# A nanobody against an OstA-like N-terminal domain: changes across the three CDR loops

## The starting design and how it sits

The target is the organic solvent tolerance-like N-terminal domain-containing protein from Bacteria. Its relatives include proteins that help move lipopolysaccharide to the outer membrane. All structures and binding outcomes described here are computed, not measured, and whether any of these designs really binds is unknown.

Target sequence: MISWKLMFYKLLFLILFPLSAFAQEYEITSENIEINTDLNTISYENKVFFSSENIKFSADELKLNQNNDSFTAIGTPIKITFFDGSEFIEGEAEIIQIDSEKLVLSKNVSVIKSGNKINSEKMVVKLKKNDKS

Starting nanobody sequence: QVQLVESGGGLVQPGGSLRLSCAASGSISSLNIMGWYRQAPGEQRESVASMNRDGDTTYADSVKGRFTISRDNAKNTVALQMNSLKPEDTAVYYCHAITIVGADLYQYWGQGTQVTVSS

Residues are numbered sequentially along each chain as shown. In its predicted pose, the nanobody lies across several target strands and a neighboring loop. The surface it meets is mixed: acidic residues D60, E61 and E94, basic residues K63 and K107, and a greasy strip that includes I74 and I95.

Each CDR takes a share. In CDR1, the binder's N32 hydrogen-bonds to the target's E61, and I33 rests against I74. In CDR2, S50 hydrogen-bonds to E94, N52 hydrogen-bonds to D60 and touches T76, and R53 forms salt bridges with E45 and E61 while lying close to the like-charged K63. D56 also touches T76, though near the like-charged D60, and T58 sits against E94. In CDR3, I98 and L105 cover I95, I100 lies over K63 and T72, and the backbone of A103 hydrogen-bonds to T72. From the framework, Y37 hydrogen-bonds to K107 and E121, and S47 to K107.

Each variant below is compared with the parent, meaning the best design so far.

## First changes in CDR3 and CDR1

The first change is D104->L, late in CDR3. The variant is predicted to bind far worse, and the parent stays as it was. D104 has no steady contact with the target, and the variant's own pose is too uncertain to read. The contacts therefore leave the drop unexplained.

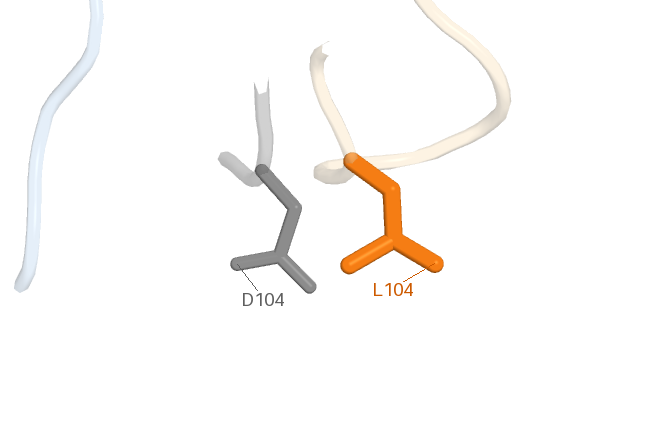
Close-up of D104->L, with the old side chain in gray and the new one in orange, laid onto the earlier design's pose; no target residue is close enough to be drawn. Dashes in these pictures mark polar contacts in a single prediction; the text goes by what most predictions agree on, which may be fewer bonds.

The next change is N32->R, in CDR1. This variant is superior by the score and becomes the parent. N32 offers a hydrogen bond to the target's E61; R32 replaces it with a salt bridge to E61 and also lies against E61 and I74. The cost is a new like-charge approach to K63, while the binder's R53 gives up both its salt bridge with E61 and its own closeness to K63. The likely benefit is a positive charge placed directly beside an acidic residue. Nearby, I100 now reaches I74, and A103 touches K63 and N65, but I33 loses I74.

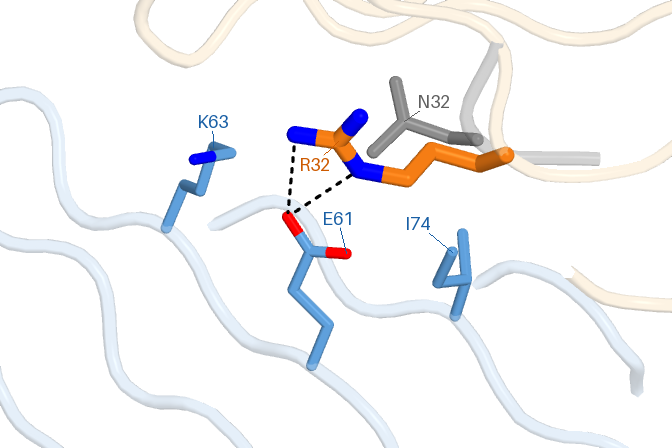
Close-up of N32->R with the target's E61, K63 and I74.

## CDR3: positions 104, 103 and 98

D104->L is now made again, this time in the parent that carries R32. It underperforms in silico, and the parent is kept. Neither D104 nor L104 holds a steady target contact. Elsewhere, A103 loses its contact with K63 and its backbone hydrogen bond to T72, while S50 and H96 gain hydrogen bonds to K107, and D61 gains a salt bridge with K117. These gains and losses do not clearly account for the result.

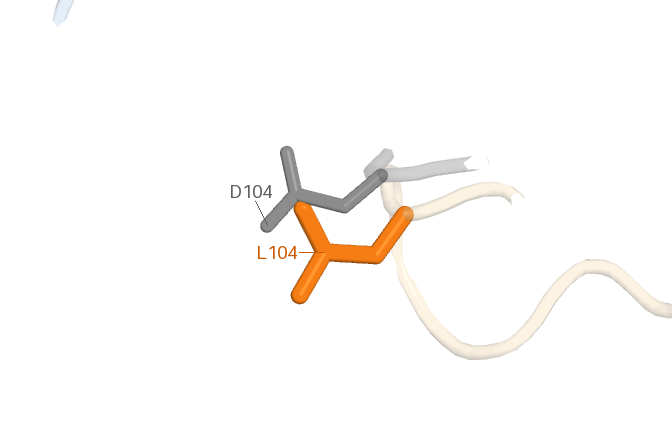
Close-up of D104->L in the parent carrying R32; no target residue is close enough to be drawn.

One position earlier, the change is A103->D. It is inferior by the score, and by a wide margin, so the parent does not change. A103 is a small residue that touches the target's K63 and N65 while its backbone hydrogen-bonds to T72. An acid near K63 might look attractive on charge alone, but the variant has no reliable pose to show whether the two meet. A larger, charged side chain may simply suit this spot less well than alanine.

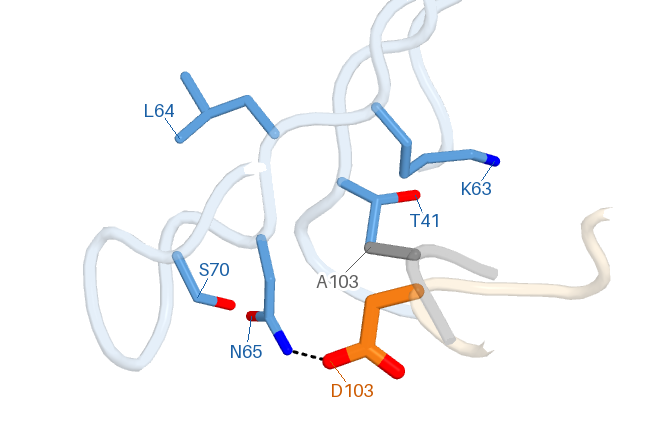
Close-up of A103->D with the target's T41, K63, L64, N65 and S70.

Deeper in the loop comes I98->L, which is predicted to bind far worse; the parent remains in place. I98 rests on the target's I95, a greasy side chain against another. Leucine is just as greasy and has the same number of atoms, so polarity cannot be the explanation. The difference in branching might be, but the variant's pose is too uncertain to test the idea.

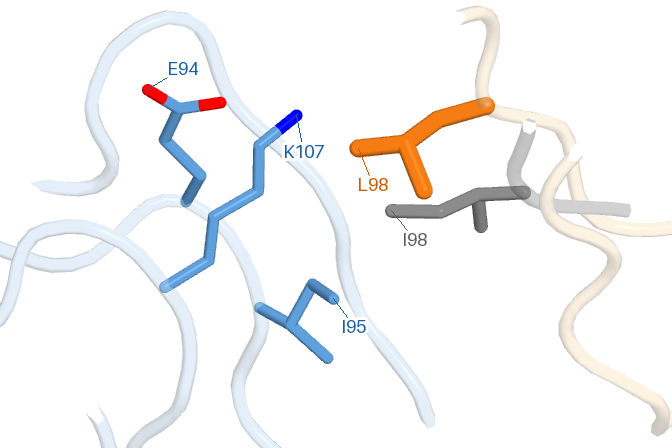
Close-up of I98->L with the target's E94, I95 and K107.

## CDR2 and CDR1: positions 58 and 32

In CDR2, T58->H underperforms the parent in silico and is not carried forward. T58 makes only slight contact with the target's E94 and N108. H58 does more on paper, hydrogen-bonding to N108 and lying against it, yet the score falls. One reading is that a bulkier polar ring gains too little from N108 to justify its place here.

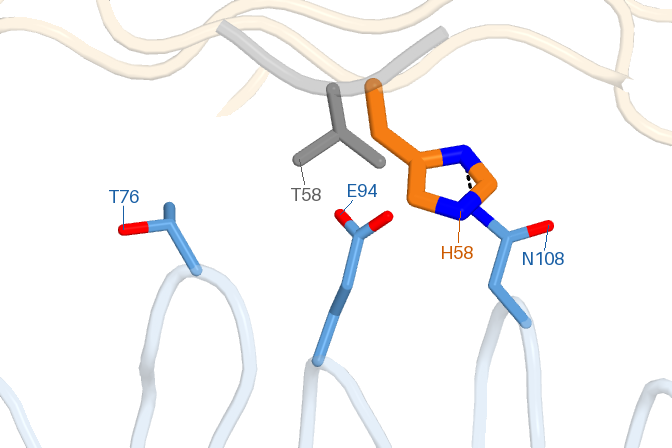
Close-up of T58->H with the target's T76, E94 and N108.

Back in CDR1, R32->S is predicted to bind worse than the parent, which therefore keeps its arginine. S32 still hydrogen-bonds to the target's E61, but the salt bridge and the contact with I74 are gone. Other binder residues partly compensate: R53 regains a salt bridge with E61, I33 returns to I74, and I100 reaches T72. The like-charge approach to K63 also disappears, so the drop suggests that the direct charge pairing with E61 is worth more than the relief from K63.

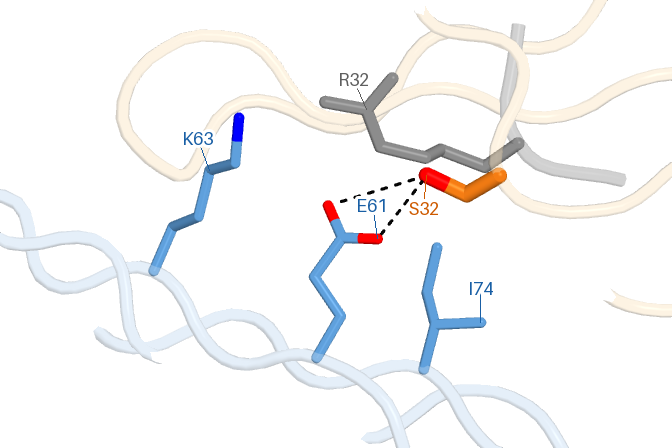
Close-up of R32->S with the target's E61, K63 and I74.

At the same position, R32->F is far inferior by the score, and the parent stands. Phenylalanine could in principle suit I74, but it carries no charge to pair with E61. That loss is a plausible cause, although the model gives no dependable pose from which to confirm it.

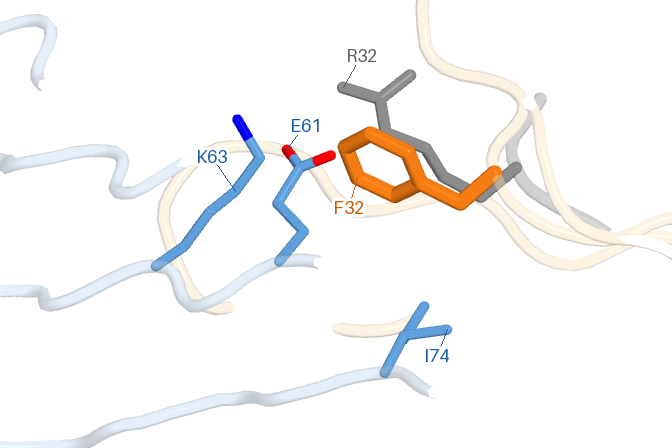
Close-up of R32->F with the target's E61, K63 and I74.

## CDR2 and CDR3: positions 50, 100, 105 and 98

S50->Q, in CDR2, is predicted to bind far worse, leaving the parent unchanged. S50 is a small polar residue that hydrogen-bonds to the target's E94. Glutamine can also hydrogen-bond, so its greater size is the likelier problem, but the variant's placement is not predicted with confidence.

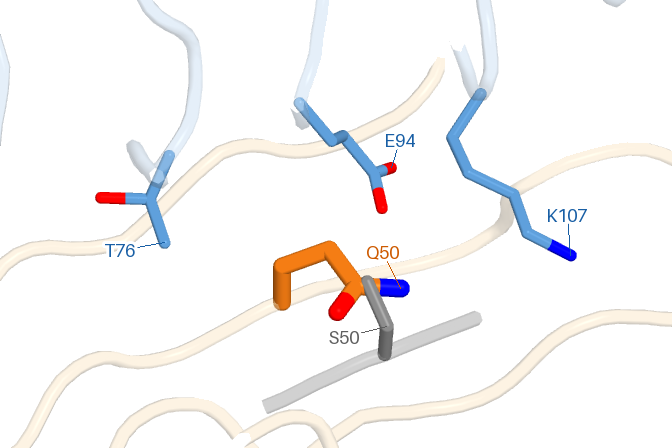
Close-up of S50->Q with the target's T76, E94 and K107.

In CDR3, I100->L outperforms the parent in silico and becomes the new parent. I100 lies against the target's K63 and I74; L100 keeps both and adds E61. Leucine's different shape may let the greasy side chain cover more of this patch. At the same time, T58 gains a hydrogen bond to the backbone of T76, and D61 a salt bridge with K117, whereas A103 loses its contact with K63 and its backbone hydrogen bond to T72.

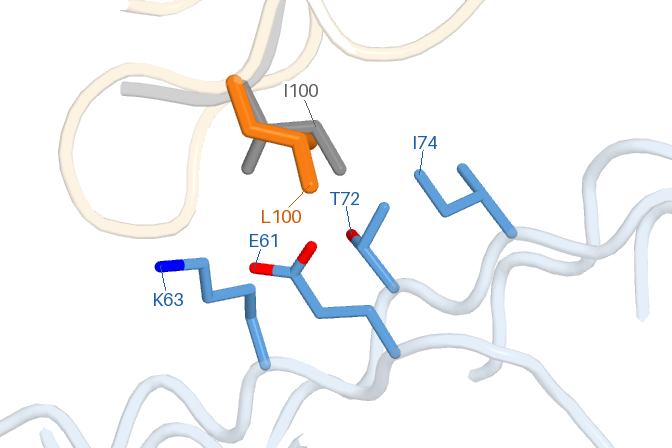
Close-up of I100->L with the target's E61, K63, T72 and I74.

Near the end of CDR3, L105->H is far inferior by the score, and the parent is retained. L105 covers the target's T72 and I95. Histidine is more polar and probably a poorer partner for I95, but no trustworthy pose shows what it touches instead.

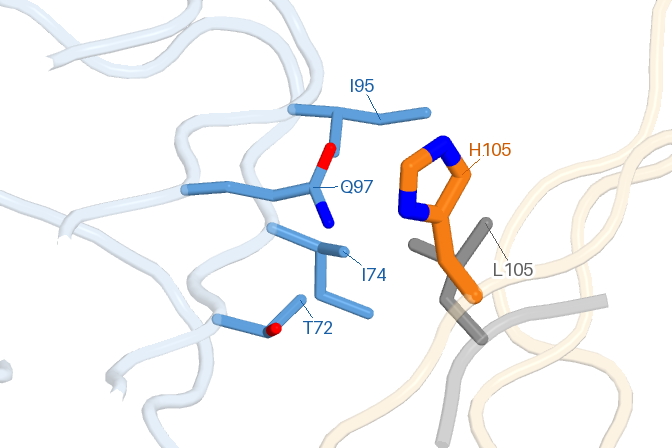
Close-up of L105->H with the target's T72, I74, I95 and Q97.

I98->L returns in the parent with L100, and again it is predicted to bind far worse. The parent holds. This time the pose can be read, and L98 keeps I98's contacts with the target's I95 and K107 while adding I74. I33 also gains I74 and G75, and L100 gains T72. Against that, S47 loses its hydrogen bond to K107, L105 loses T72, and R32 moves away from the like-charged K63. More contact does not bring a better score, which is consistent with the exact shape of the side chain mattering here.

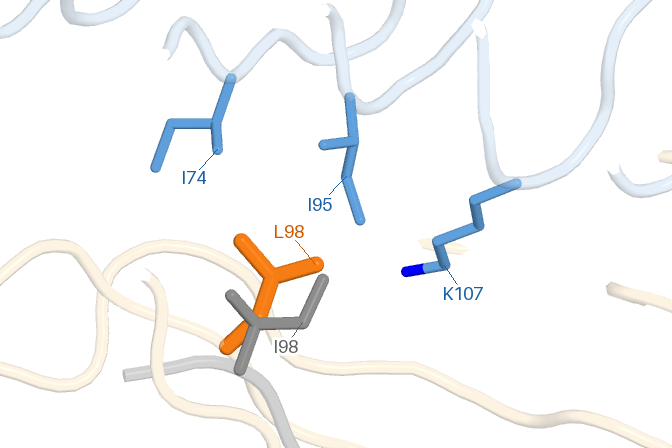
Close-up of I98->L in the parent carrying L100, with the target's I74, I95 and K107.

L100->T underperforms badly in silico, so L100 stays. T100 hydrogen-bonds to the target's E61 and still touches K63, but it no longer reaches I74. I33 and L105 both move onto I74, apparently without making up the difference. The shorter, more polar side chain probably gives up greasy contact that one hydrogen bond does not repay.

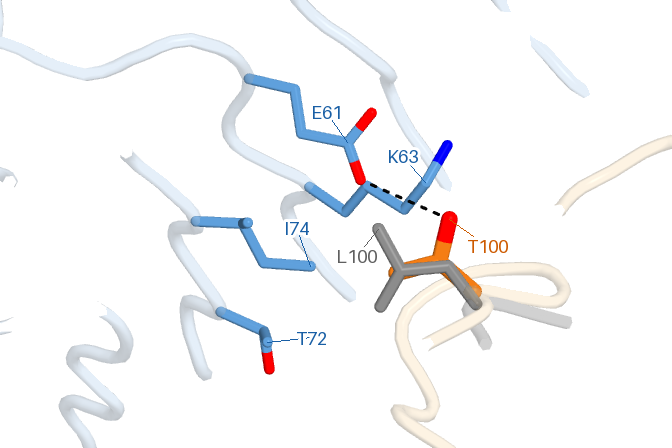
Close-up of L100->T with the target's E61, K63, T72 and I74.

## CDR2: positions 50, 58 and 52

S50->H is predicted to bind far worse, and the parent is unchanged. In this parent, S50 hydrogen-bonds to both the target's E94 and K107. Histidine is polar too, but much larger, so crowding is again a reasonable suspicion. Once more, the pose is too unsure to prove it.

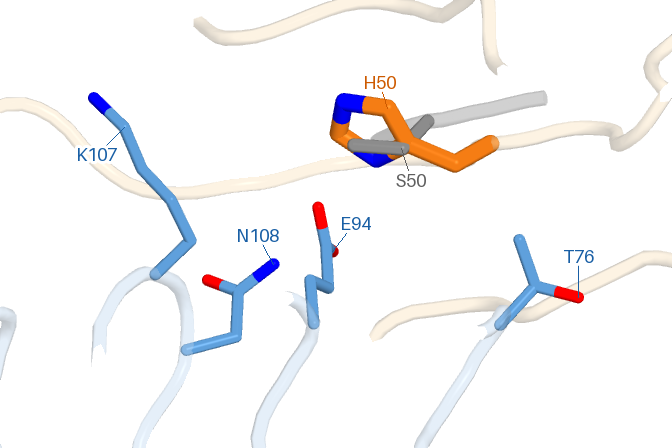
Close-up of S50->H with the target's T76, E94, K107 and N108.

T58->V is superior by the score and becomes the parent. T58 hydrogen-bonds to the backbone of the target's T76 and touches E94. V58 gives up that hydrogen bond but lies against T76, P77, E94 and N108. A compact, nonpolar side chain appears to suit this spot, with P77 a natural greasy partner. The framework residues S47 and D61 also gain hydrogen bonds, to N108 and N119 respectively.

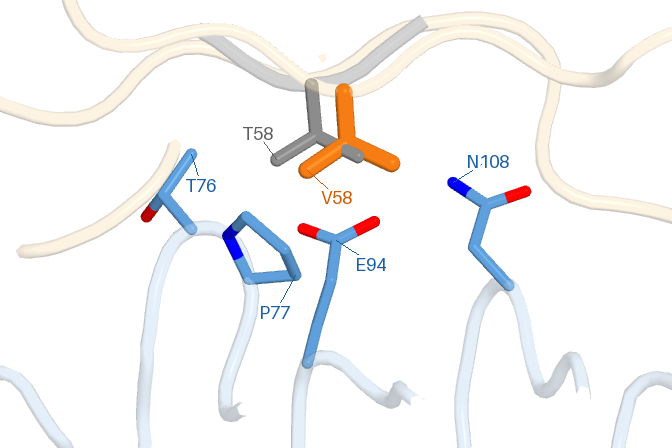
Close-up of T58->V with the target's T76, P77, E94 and N108.

N52->L is far inferior by the score, so N52 is kept. N52 hydrogen-bonds to the target's D60 and T76; L52 cannot, although it spreads over D60, I74, G75 and T76. Losing those polar links is the likeliest reason for the drop. There are changes farther away too: V58 loses P77, D61 loses its salt bridge with K117, and D54 comes close to the like-charged D60, while A103 gains K63. Y37 exchanges packing against K107 for a hydrogen bond to it.

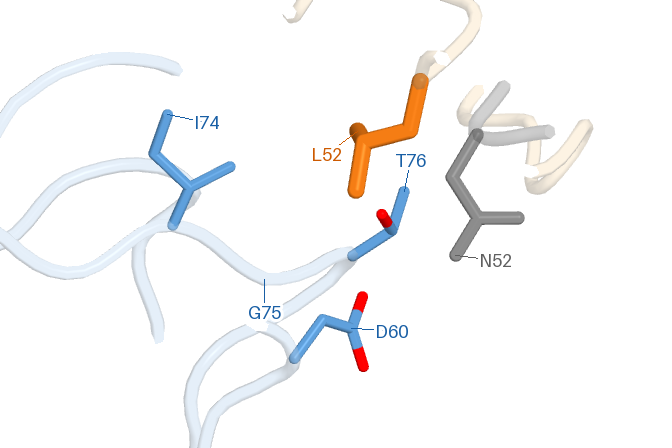
Close-up of N52->L with the target's D60, I74, G75 and T76.

## CDR3: positions 98 and 107

I98->Y is predicted to bind far worse, and the parent is not replaced. Y98 keeps the target's I95 and K107, adds I74, and hydrogen-bonds to E94. H96 gains a hydrogen bond to K107 and L100 gains T72, while S47 loses its hydrogen bond to K107 and L105 loses T72. The larger aromatic ring may disturb a close fit that its extra contacts do not repay.

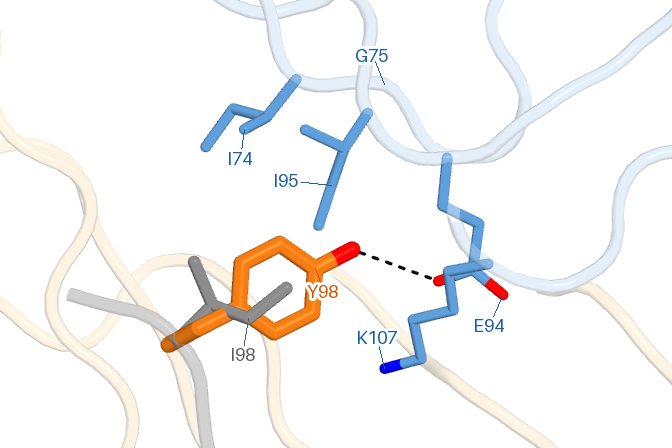
Close-up of I98->Y with the target's I74, G75, E94, I95 and K107.

Q107->F, at the end of CDR3, underperforms the parent in silico and is set aside. Q107 makes only marginal contact with the target's I95, whereas F107 lies firmly against it. Meanwhile, L100 loses I74 and A103 loses T41. The new aromatic contact may come at the expense of those established ones.

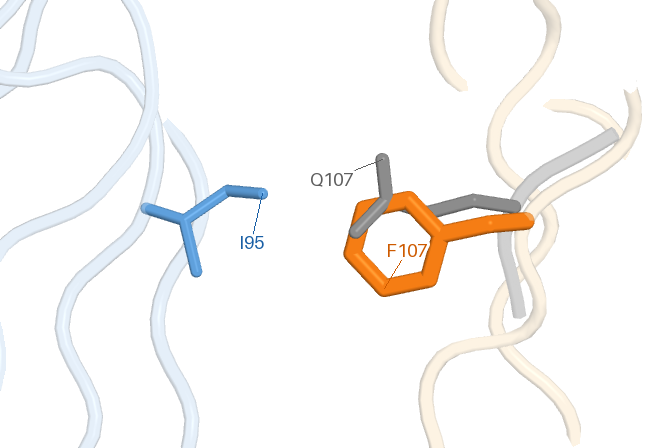
Close-up of Q107->F with the target's I95.

## The resulting interface

The best design carries N32->R, I100->L and T58->V, and is predicted to bind far better than the starting design. Its modelled interface is confident.

Final nanobody sequence: QVQLVESGGGLVQPGGSLRLSCAASGSISSLRIMGWYRQAPGEQRESVASMNRDGDTVYADSVKGRFTISRDNAKNTVALQMNSLKPEDTAVYYCHAITLVGADLYQYWGQGTQVTVSS

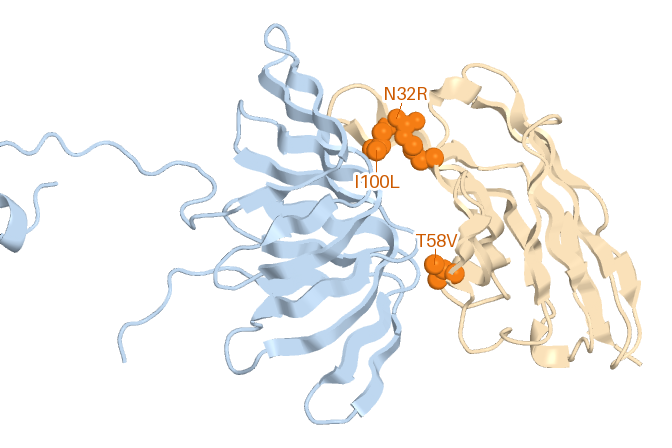
The whole final complex, with the target in pale blue, the binder in pale orange, and the side chains that differ from the start shown as orange spheres.

## What this target wants from a binder

The predictions favor matching each part of this mixed surface with its own chemistry. Beside the target's E61, position 32 favors a positive charge: arginine scores above asparagine, serine and phenylalanine, even with K63 close by. Position 100 favors leucine over E61, K63 and I74; isoleucine is weaker, and threonine much weaker.

In CDR2, position 58 favors compact, nonpolar valine against T76 and P77, ahead of threonine and histidine. Position 50 favors small serine, hydrogen-bonding to E94 and K107, over the larger glutamine and histidine. Position 52 favors asparagine, which hydrogen-bonds to D60 and T76, over leucine.

Around I95, the predictions favor keeping isoleucine at 98 and leucine at 105. Leucine and tyrosine both fail to improve on I98 despite adding contacts, so shape seems to matter, though that remains an inference. Alanine is favored over aspartate at 103, and glutamine over phenylalanine at 107. Aspartate is favored over leucine at 104, for reasons the contacts do not reveal.

What to avoid, then, is bulk at position 50, lost charge at 32, and greasy replacements for polar residues that already hydrogen-bond well. Nor should added contacts be taken as proof of a better design: several variants here touch more of the target and still score worse.